# Reading an antibody interface with RNAP delta factor

The target is the delta factor of RNA polymerase (RNAP) from a Syntrophomonadaceae bacterium, or possibly one domain of it. Its binding site spans a helical surface and the neighboring strand and loops.

Target sequence: MQMGKKSEADWAYTIIEEKNGPVFVRDLIDEIIKRMNKSNDPKTSASIYTRINIDNRLVHIGEGYWVLRDK

Starting antibody Fv: VH: EVKLVESGGGLVQPGGSLKLSCAASGITFSSYWMSWVRQTPEKRLEWVAYISPDGSEKYYPDTVKGRFTISRDNAKNSLYLQMSSLRSEDTAMYYCARNSTKNRPGGFMDVWGAGTTVTVSS VL: DIQMTQSPSSLSASLGGKVTITCKASQDIVFALAWYQHKPGKGPRLLIQYAFSSGPDIPSRFTGSGSGRDYSFSISNLEPEDIAIYYCLQFLSSPTFGGGTQLEIK

The two are predicted to dock like this:
Amino acid sequence: MQMGKKSEADWAYTIIEEKNGPVFVRDLIDEIIKRMNKSNDPKTSASIYTRINIDNRLVHIGEGYWVLRDK
Amino acid sequence: EVKLVESGGGLVQPGGSLKLSCAASGITFSSYWMSWVRQTPEKRLEWVAYISPDGSEKYYPDTVKGRFTISRDNAKNSLYLQMSSLRSEDTAMYYCARNSTKNRPGGFMDVWGAGTTVTVSS
Amino acid sequence: DIQMTQSPSSLSASLGGKVTITCKASQDIVFALAWYQHKPGKGPRLLIQYAFSSGPDIPSRFTGSGSGRDYSFSISNLEPEDIAIYYCLQFLSSPTFGGGTQLEIK
Repeated sequence: MQMGKKSEADWAYTIIEEKNGPVFVRDLIDEIIKRMNKSNDPKTSASIYTRINIDNRLVHIGEGYWVLRDK
Repeated sequence: EVKLVESGGGLVQPGGSLKLSCAASGITFSSYWMSWVRQTPEKRLEWVAYISPDGSEKYYPDTVKGRFTISRDNAKNSLYLQMSSLRSEDTAMYYCARNSTKNRPGGFMDVWGAGTTVTVSS
Repeated sequence: DIQMTQSPSSLSASLGGKVTITCKASQDIVFALAWYQHKPGKGPRLLIQYAFSSGPDIPSRFTGSGSGRDYSFSISNLEPEDIAIYYCLQFLSSPTFGGGTQLEIK
């Protein structure tokens, strides 16, 4: 049995999908840390932000809010 | 090596127009958000415009909205800034810059040209 | 819009020393902060991204820190080539730069 392991960007996608609307990046990062049981420190948070920023499924619509590309 | 080269700066009277160009090489130009940023004589840096990879989204601060138009020609690896109704406060060194991400407006600029000078003077 | 207050506006330090520059945002910018070096006749050079991460080929003596509204940038083991103006940039929203810090080395 193989369980797919979600990346930070996979979790970002899931979290935004669950909210069904724009998510502020601080809330997004904090929820990713919680769901992945990561250390809650500035470097970890900044690293997650970098990974959100490069994922083509995620779109920044301004003022730090993120949505899914094509919903 | 990524390289951005601005041109088209010069001296212009208030109310005049000027078009800046930026030639890009060493990158997949059509994949990146691109920017214009200016440095005033007082050494302040100010964002002027962003444009999406396909050119369909354009963003400006209120200080230039309605007077400046950013555009791009991906076949020529070129970025443009059409400036009109120029004012003395538009006097600056104008930089072409590549944005760090492909999926968002704004972001930070990771590659910059050396700039081209625009002087608006009576 | 988000205001960035950068301090100090100028500073002077000795070769081999260390300096620290600060930027304070008018609201939480969530690590959306970059630091740039700017020398005459050249474009700005990215040093630090996402408050902590070095840009490409940037020496480790350039470091960033902070969170929330309060961010710092330090240069250790100062070299003559470090004479420049340094700027922070917030990129959480419509980007705004700090007012700059002119570094002199004596």

Residues are numbered sequentially along each chain, without an antibody numbering scheme. All structures and binding effects here are computed predictions, not experimental findings.

At the start, the light chain lies mainly against the target's helices, while heavy-chain CDR-H3 reaches the stretch from target Asn53 to His60. Each variant is built on, and compared with, the best design so far, called the reference.

## 1. Light-chain S53A

Q: Is the light-chain S53A variant predicted to bind more tightly than the starting design?

A: Yes, tighter binding is predicted. Neither serine nor alanine at this CDR-L2 position makes steady contact with the target. Elsewhere, hydrogen bonds disappear between heavy-chain Asn103 and the target Leu58 backbone, and between light-chain Tyr50 and target Asn53, so the contacts do not explain the gain. This variant becomes the reference.

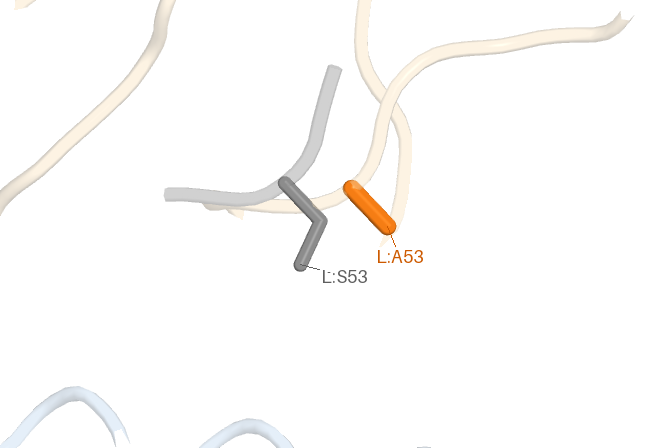
Light-chain S53A, with the old side chain gray and the new one orange; target residues, blue in other close-ups, are too distant to appear. Dashes in these pictures mark polar contacts in a single prediction; the text follows the consensus of the predictions, so the two can differ.

## 2. Heavy-chain E57K

Q: If the binder carried heavy-chain E57K, would its predicted binding get stronger?

A: Yes, it would. This CDR-H2 position has no lasting target contact with either charge, although heavy-chain Asn103 picks up a hydrogen bond to the target Asn53 backbone. The charge reversal may act indirectly. E57K is carried forward.

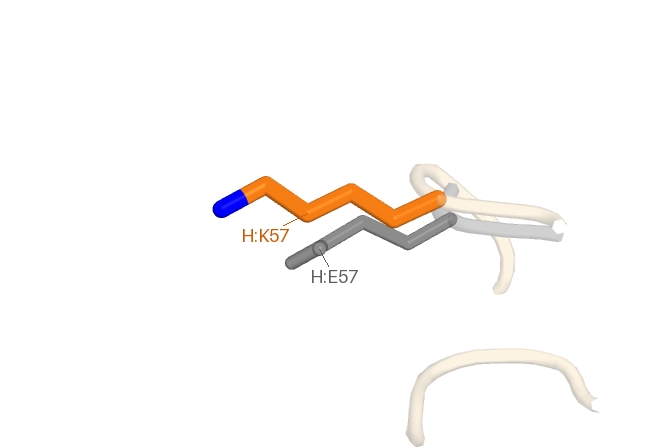
Heavy-chain E57K, with no target residue near enough to draw.

## 3. Light-chain F31L

Q: Does light-chain F31L help or hurt predicted binding?

A: It hurts greatly. In the reference, this CDR-L1 phenylalanine rests against target Pro42, Ser45, Ala46 and Tyr49. With leucine, the complex cannot be modelled reliably. Hydrophobicity alone seems insufficient, and the broad, flat ring may be needed to cover this helix face. Phenylalanine stays.

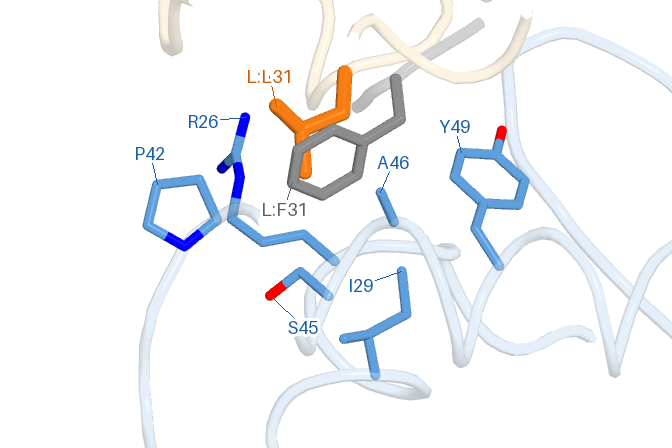
Light-chain F31L beside target Arg26, Ile29, Pro42, Ser45, Ala46 and Tyr49.

## 4. Heavy-chain T101F

Q: Should I expect heavy-chain T101F to boost binding?

A: No, expect a steep decline. The CDR-H3 threonine only grazes target Asn53, whereas phenylalanine packs against it. However, heavy-chain Asn103 loses its hydrogen bond to that residue's backbone, and light-chain Phe31 loses contact with target Tyr49. The added bulk probably unsettles the surrounding fit, and the edit is dropped.

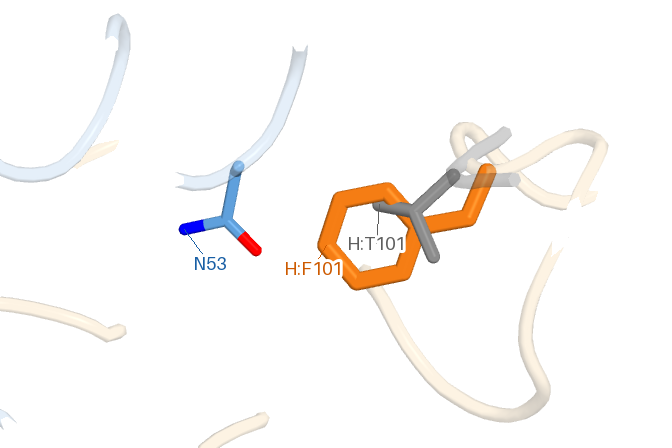
Heavy-chain T101F beside target Asn53.

## 5. Light-chain Y50R/L92Y

Q: What is the impact of light-chain Y50R/L92Y on predicted binding strength?

A: Predicted strength falls sharply. In the reference, light-chain Tyr50 lies against target Tyr49, Thr50 and Asn53, and light-chain Leu92 against target Glu63 and Gly64. The variant has no dependable placement. Arginine may replace aromatic packing poorly, or the new tyrosine may crowd the target loop, but their effects cannot be separated. Neither is kept.

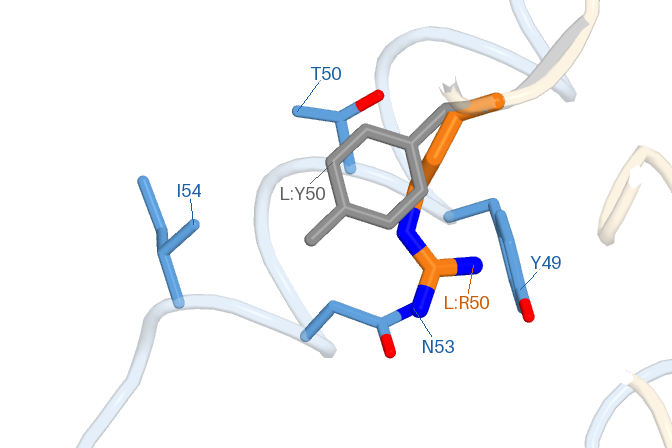
Light-chain Y50R, overlaid on the reference pose, with target Tyr49, Thr50, Asn53 and Ile54.

## 6. Light-chain S94D

Q: Is the light-chain S94D variant predicted to bind less well than the reference?

A: No, comparable binding is predicted. Serine and aspartate at this CDR-L3 position both just brush target Glu63, perhaps too lightly for the like charges to matter. The reference is unchanged.

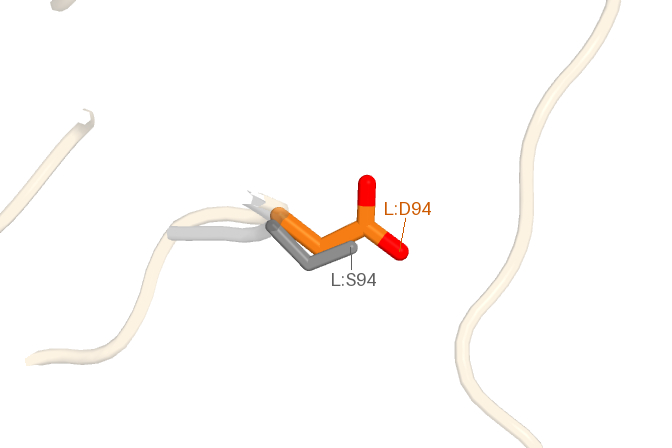
Light-chain S94D, with no target residue within drawing range.

## 7. Heavy-chain N103D/R104V

Q: Is the heavy-chain N103D/R104V variant predicted to bind more tightly than the reference?

A: No, predicted binding is weaker. In CDR-H3, Asn103 hydrogen-bonds to the target Asn53 backbone and Arg104 skims target His60. After the edits, both positions hydrogen-bond to His60, the valine backbone to backbone, while light-chain Phe52 loses its packing against target Pro42 and Lys43. The new bonds may come at the cost of the fit elsewhere. Neither edit can be blamed alone, and both are dropped.

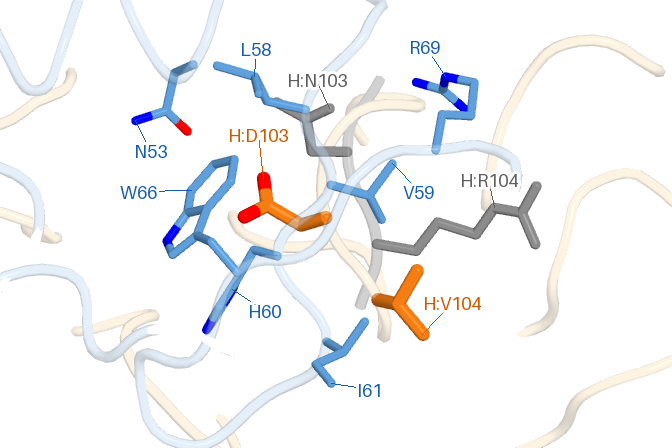
Heavy-chain N103D/R104V near target Asn53, Leu58, Val59, His60 and their neighbors.

## 8. Light-chain D28N

Q: If the binder carried light-chain D28N, would its predicted binding get stronger?

A: No, it is predicted to weaken greatly. This CDR-L1 aspartate forms a salt bridge with target Arg26, and with asparagine no convincing bound arrangement emerges. Asparagine has nearly the same shape but is neutral, which points to the charge as the important feature. Aspartate stays.

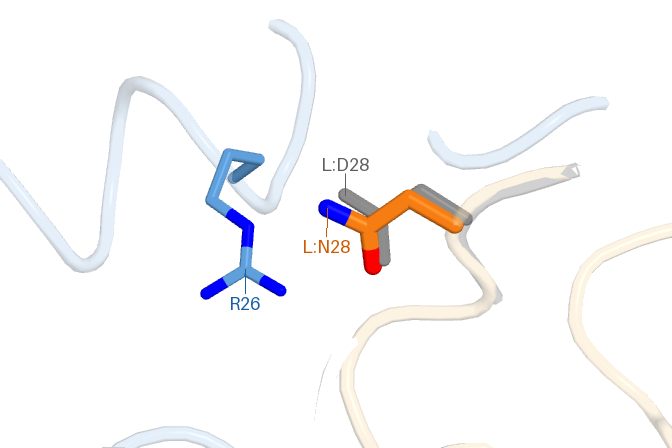
Light-chain D28N, overlaid on the reference pose, with target Arg26.

## 9. Light-chain D28Q

Q: Does light-chain D28Q help or hurt?

A: It badly hurts predicted binding, and the binder's position becomes uncertain. Glutamine reaches farther and can form hydrogen bonds, but its neutral amide apparently cannot replace the salt bridge to target Arg26. The edit is dropped.

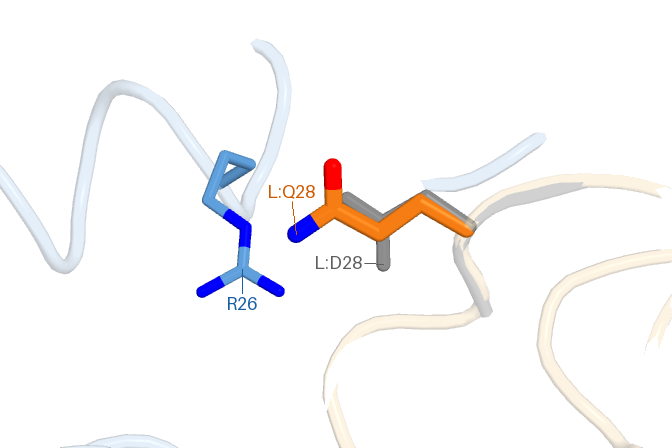
Light-chain D28Q, superimposed on the reference pose, with target Arg26.

## 10. Light-chain D28Y/F52Y

Q: Should I expect light-chain D28Y/F52Y to boost binding?

A: No, expect a large decline, with no trustworthy model of the complex. D28Y removes the salt bridge to target Arg26, while F52Y adds a hydroxyl to the CDR-L2 ring that covers target Pro42, Lys43 and Ala46. The lost charge could account for the result, so F52Y cannot be judged separately. The reference stands.

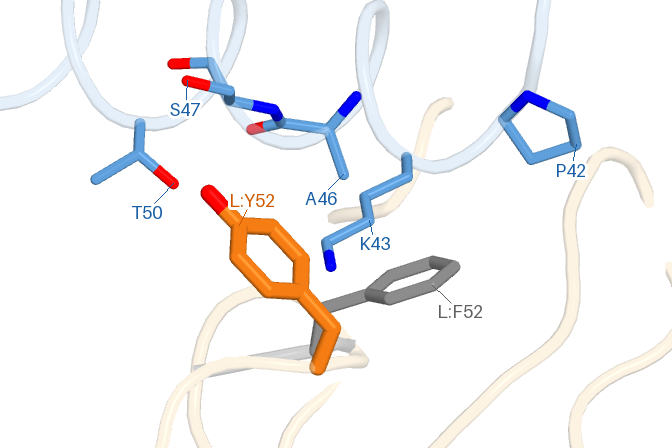
Light-chain F52Y, overlaid on the reference pose, with target Pro42, Lys43, Ala46, Ser47 and Thr50.

## 11. Light-chain F52M

Q: What is the impact of light-chain F52M on computed binding strength?

A: Predicted strength increases. Methionine meets target Pro42, Lys43 and Ala46 just as phenylalanine does, and its flexible, nonpolar chain may follow that surface more closely. The gain comes even though heavy-chain Asn103 loses its hydrogen bond to the target Asn53 backbone. F52M joins the reference.

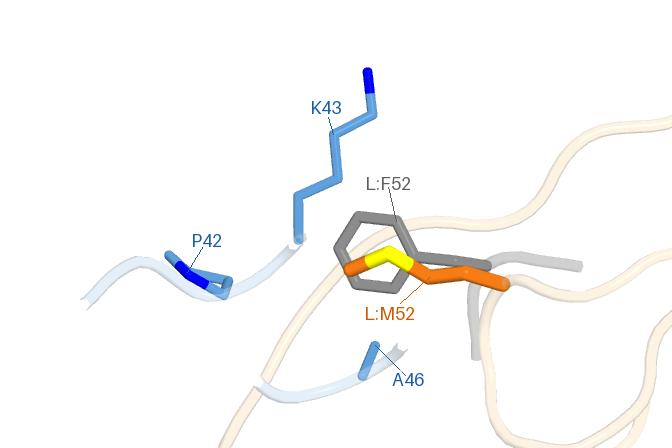
Light-chain F52M beside target Pro42, Lys43 and Ala46.

## 12. Light-chain A32I

Q: Is the light-chain A32I variant predicted to bind less well than the reference?

A: Yes, much weaker binding is predicted. Isoleucine turns a marginal CDR-L1 contact with target Tyr49 into real packing, and the light-chain Val30 backbone gains a hydrogen bond to target Arg26. Yet packing is lost between light-chain Val30 and target Val25, light-chain Tyr50 and target Asn53, and heavy-chain Arg104 and target His60. The larger side chain may act as a wedge. Alanine stays.

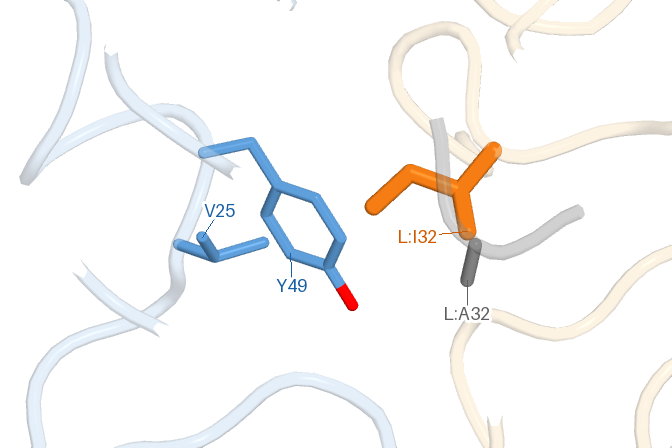
Light-chain A32I beside target Val25 and Tyr49.

## 13. Light-chain D28P

Q: Is the light-chain D28P variant expected to bind more tightly than the reference?

A: No, predicted binding is far weaker, and the binder cannot be placed with confidence. Proline restricts the backbone, but the simplest inference is again the missing negative charge opposite target Arg26. The edit is dropped.

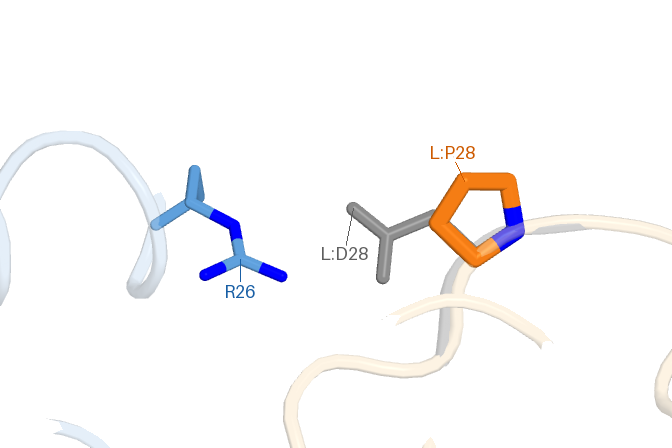
Light-chain D28P, laid onto the reference pose, with target Arg26.

## 14. Heavy-chain G107L/light-chain S54L

Q: If the binder carried heavy-chain G107L/light-chain S54L, would its predicted binding get stronger?

A: Yes, it is predicted to strengthen. The CDR-H3 glycine has no steady target contact, while its replacement just reaches target His60. Light-chain position 54, in CDR-L2, makes no lasting contact before or after. The new touch may contribute, but neither edit is tested alone. Both are carried forward.

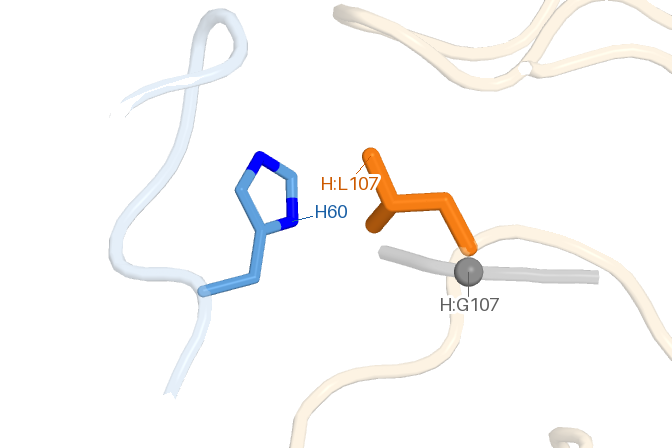
Heavy-chain G107L beside target His60.

## 15. Heavy-chain P53S/R104V

Q: Does heavy-chain P53S/R104V help or hurt?

A: Neither, as predicted binding stays about the same. Position 53 in CDR-H2 remains without steady target contact, and valine at 104 packs against target Val59 as arginine does. That contact may need only nonpolar atoms, though the edits could also offset each other. The reference is unchanged.

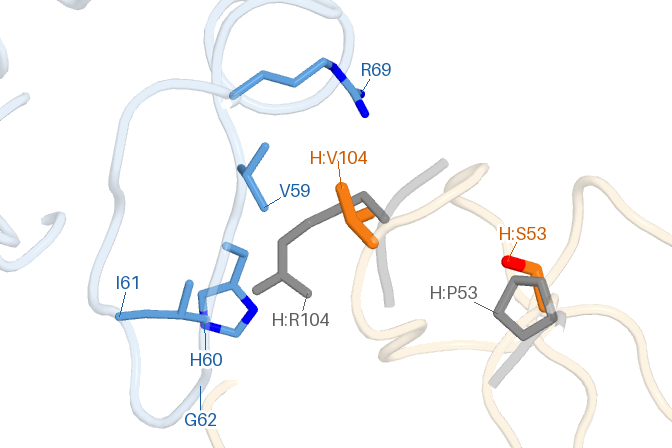
Heavy-chain P53S/R104V with target Val59, His60, Ile61, Gly62 and Arg69.

## 16. Light-chain M52I

Q: Should I expect light-chain M52I to boost binding?

A: No, expect a severe decline. Methionine lies across target Pro42, Lys43 and Ala46, whereas isoleucine yields no reliable complex. Unlike methionine and phenylalanine, isoleucine branches right beside the backbone and has a shorter reach, which may suit this patch poorly. Methionine stays.

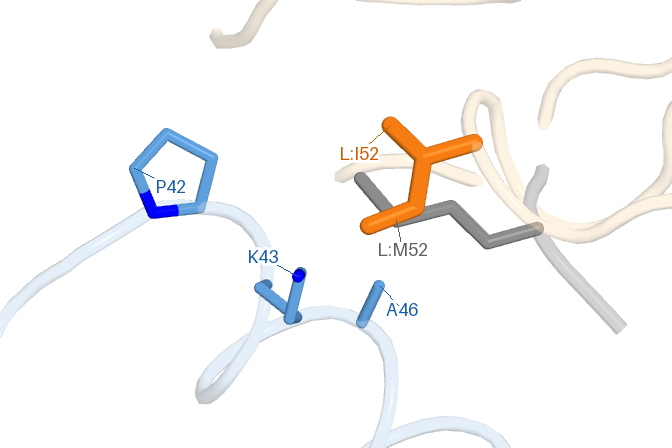
Light-chain M52I with target Pro42, Lys43 and Ala46.

## 17. Heavy-chain N103W

Q: What is the impact of heavy-chain N103W on modelled binding strength?

A: Predicted strength decreases. In the current reference, this asparagine makes only glancing contact with target Arg69, while tryptophan packs against it. That added contact does not explain the loss, although the large ring may be awkward for CDR-H3 to accommodate. The edit is dropped.

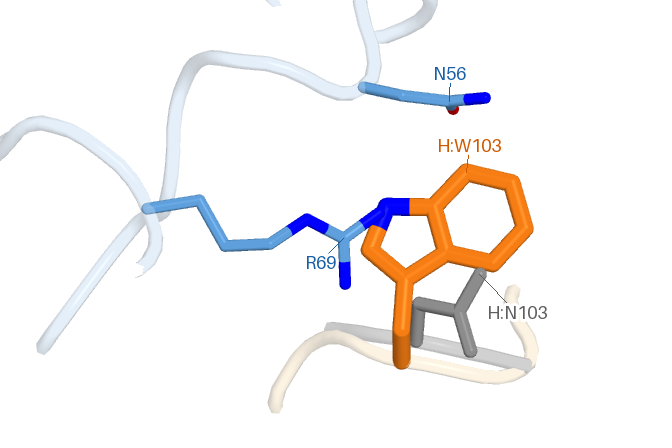
Heavy-chain N103W beside target Asn56 and Arg69.

## 18. Heavy-chain P53S/F108H

Q: Is the heavy-chain P53S/F108H variant predicted to bind less well than the reference?

A: No, better binding is predicted. Neither position 53 in CDR-H2 nor 108 in CDR-H3 steadily contacts the target, before or after. However, heavy-chain Arg104 now packs against target Asn56, and heavy-chain Pro105 against target Val59, suggesting that CDR-H3 settles differently. Neither edit is isolated, so the credit belongs to the pair, and both are kept.

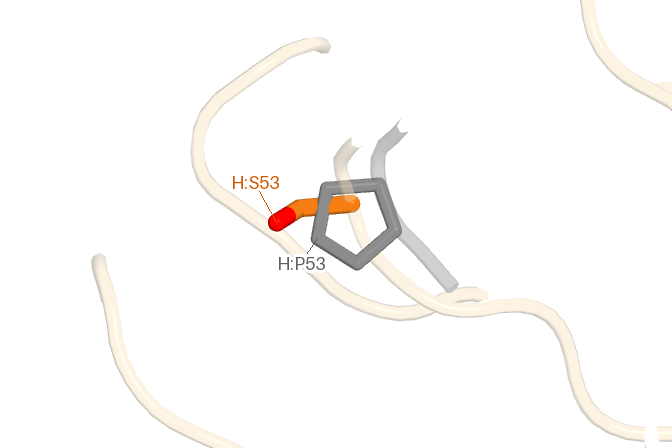
Heavy-chain P53S, with no target residue close enough to show.

## The resulting design

Variant 18 is the best overall and is predicted to bind far better than the start. It carries heavy-chain P53S/E57K/G107L/F108H and light-chain F52M/S53A/S54L.

Final sequence: VH: EVKLVESGGGLVQPGGSLKLSCAASGITFSSYWMSWVRQTPEKRLEWVAYISSDGSKKYYPDTVKGRFTISRDNAKNSLYLQMSSLRSEDTAMYYCARNSTKNRPGLHMDVWGAGTTVTVSS VL: DIQMTQSPSSLSASLGGKVTITCKASQDIVFALAWYQHKPGKGPRLLIQYAMALGPDIPSRFTGSGSGRDYSFSISNLEPEDIAIYYCLQFLSSPTFGGGTQLEIK

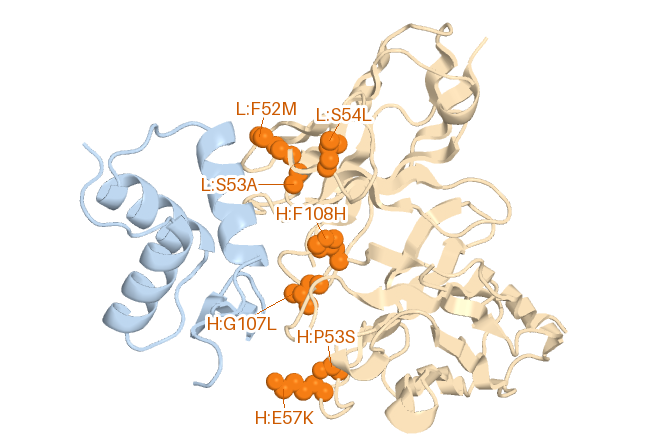
The whole final complex, with the target pale blue, the binder pale orange and side chains that differ from the start as orange spheres.

## What this target wants from a binder

On the light chain, the predictions most clearly favor a negatively charged Asp28 opposite target Arg26. They also favor aromatic Phe31 against target Ile29, Ser45, Ala46 and Tyr49, a small Ala32, and flexible Met52 over target Pro42, Lys43 and Ala46. Light-chain Val30, Tyr50 and Leu92 supply further nonpolar or aromatic packing, though none is edited alone.

On the heavy chain, CDR-H3 carries the modelled interface. Its Arg104 hydrogen-bonds to target Asn56 and the backbone of target Asn53, Asp55 and Leu58, although valine is tolerated in an earlier paired variant. Heavy-chain Pro105 and Leu107 offer nonpolar surfaces to target Val59 and His60. Several favored edits make no steady target contact, so positions around the interface also deserve attention.

The predictions disfavor neutralizing light-chain Asp28, placing leucine at light-chain 31 or isoleucine at light-chain 52, and adding bulk at light-chain 32 or heavy-chain 101 and 103. A new local contact is a poor trade when it disturbs the packing around it.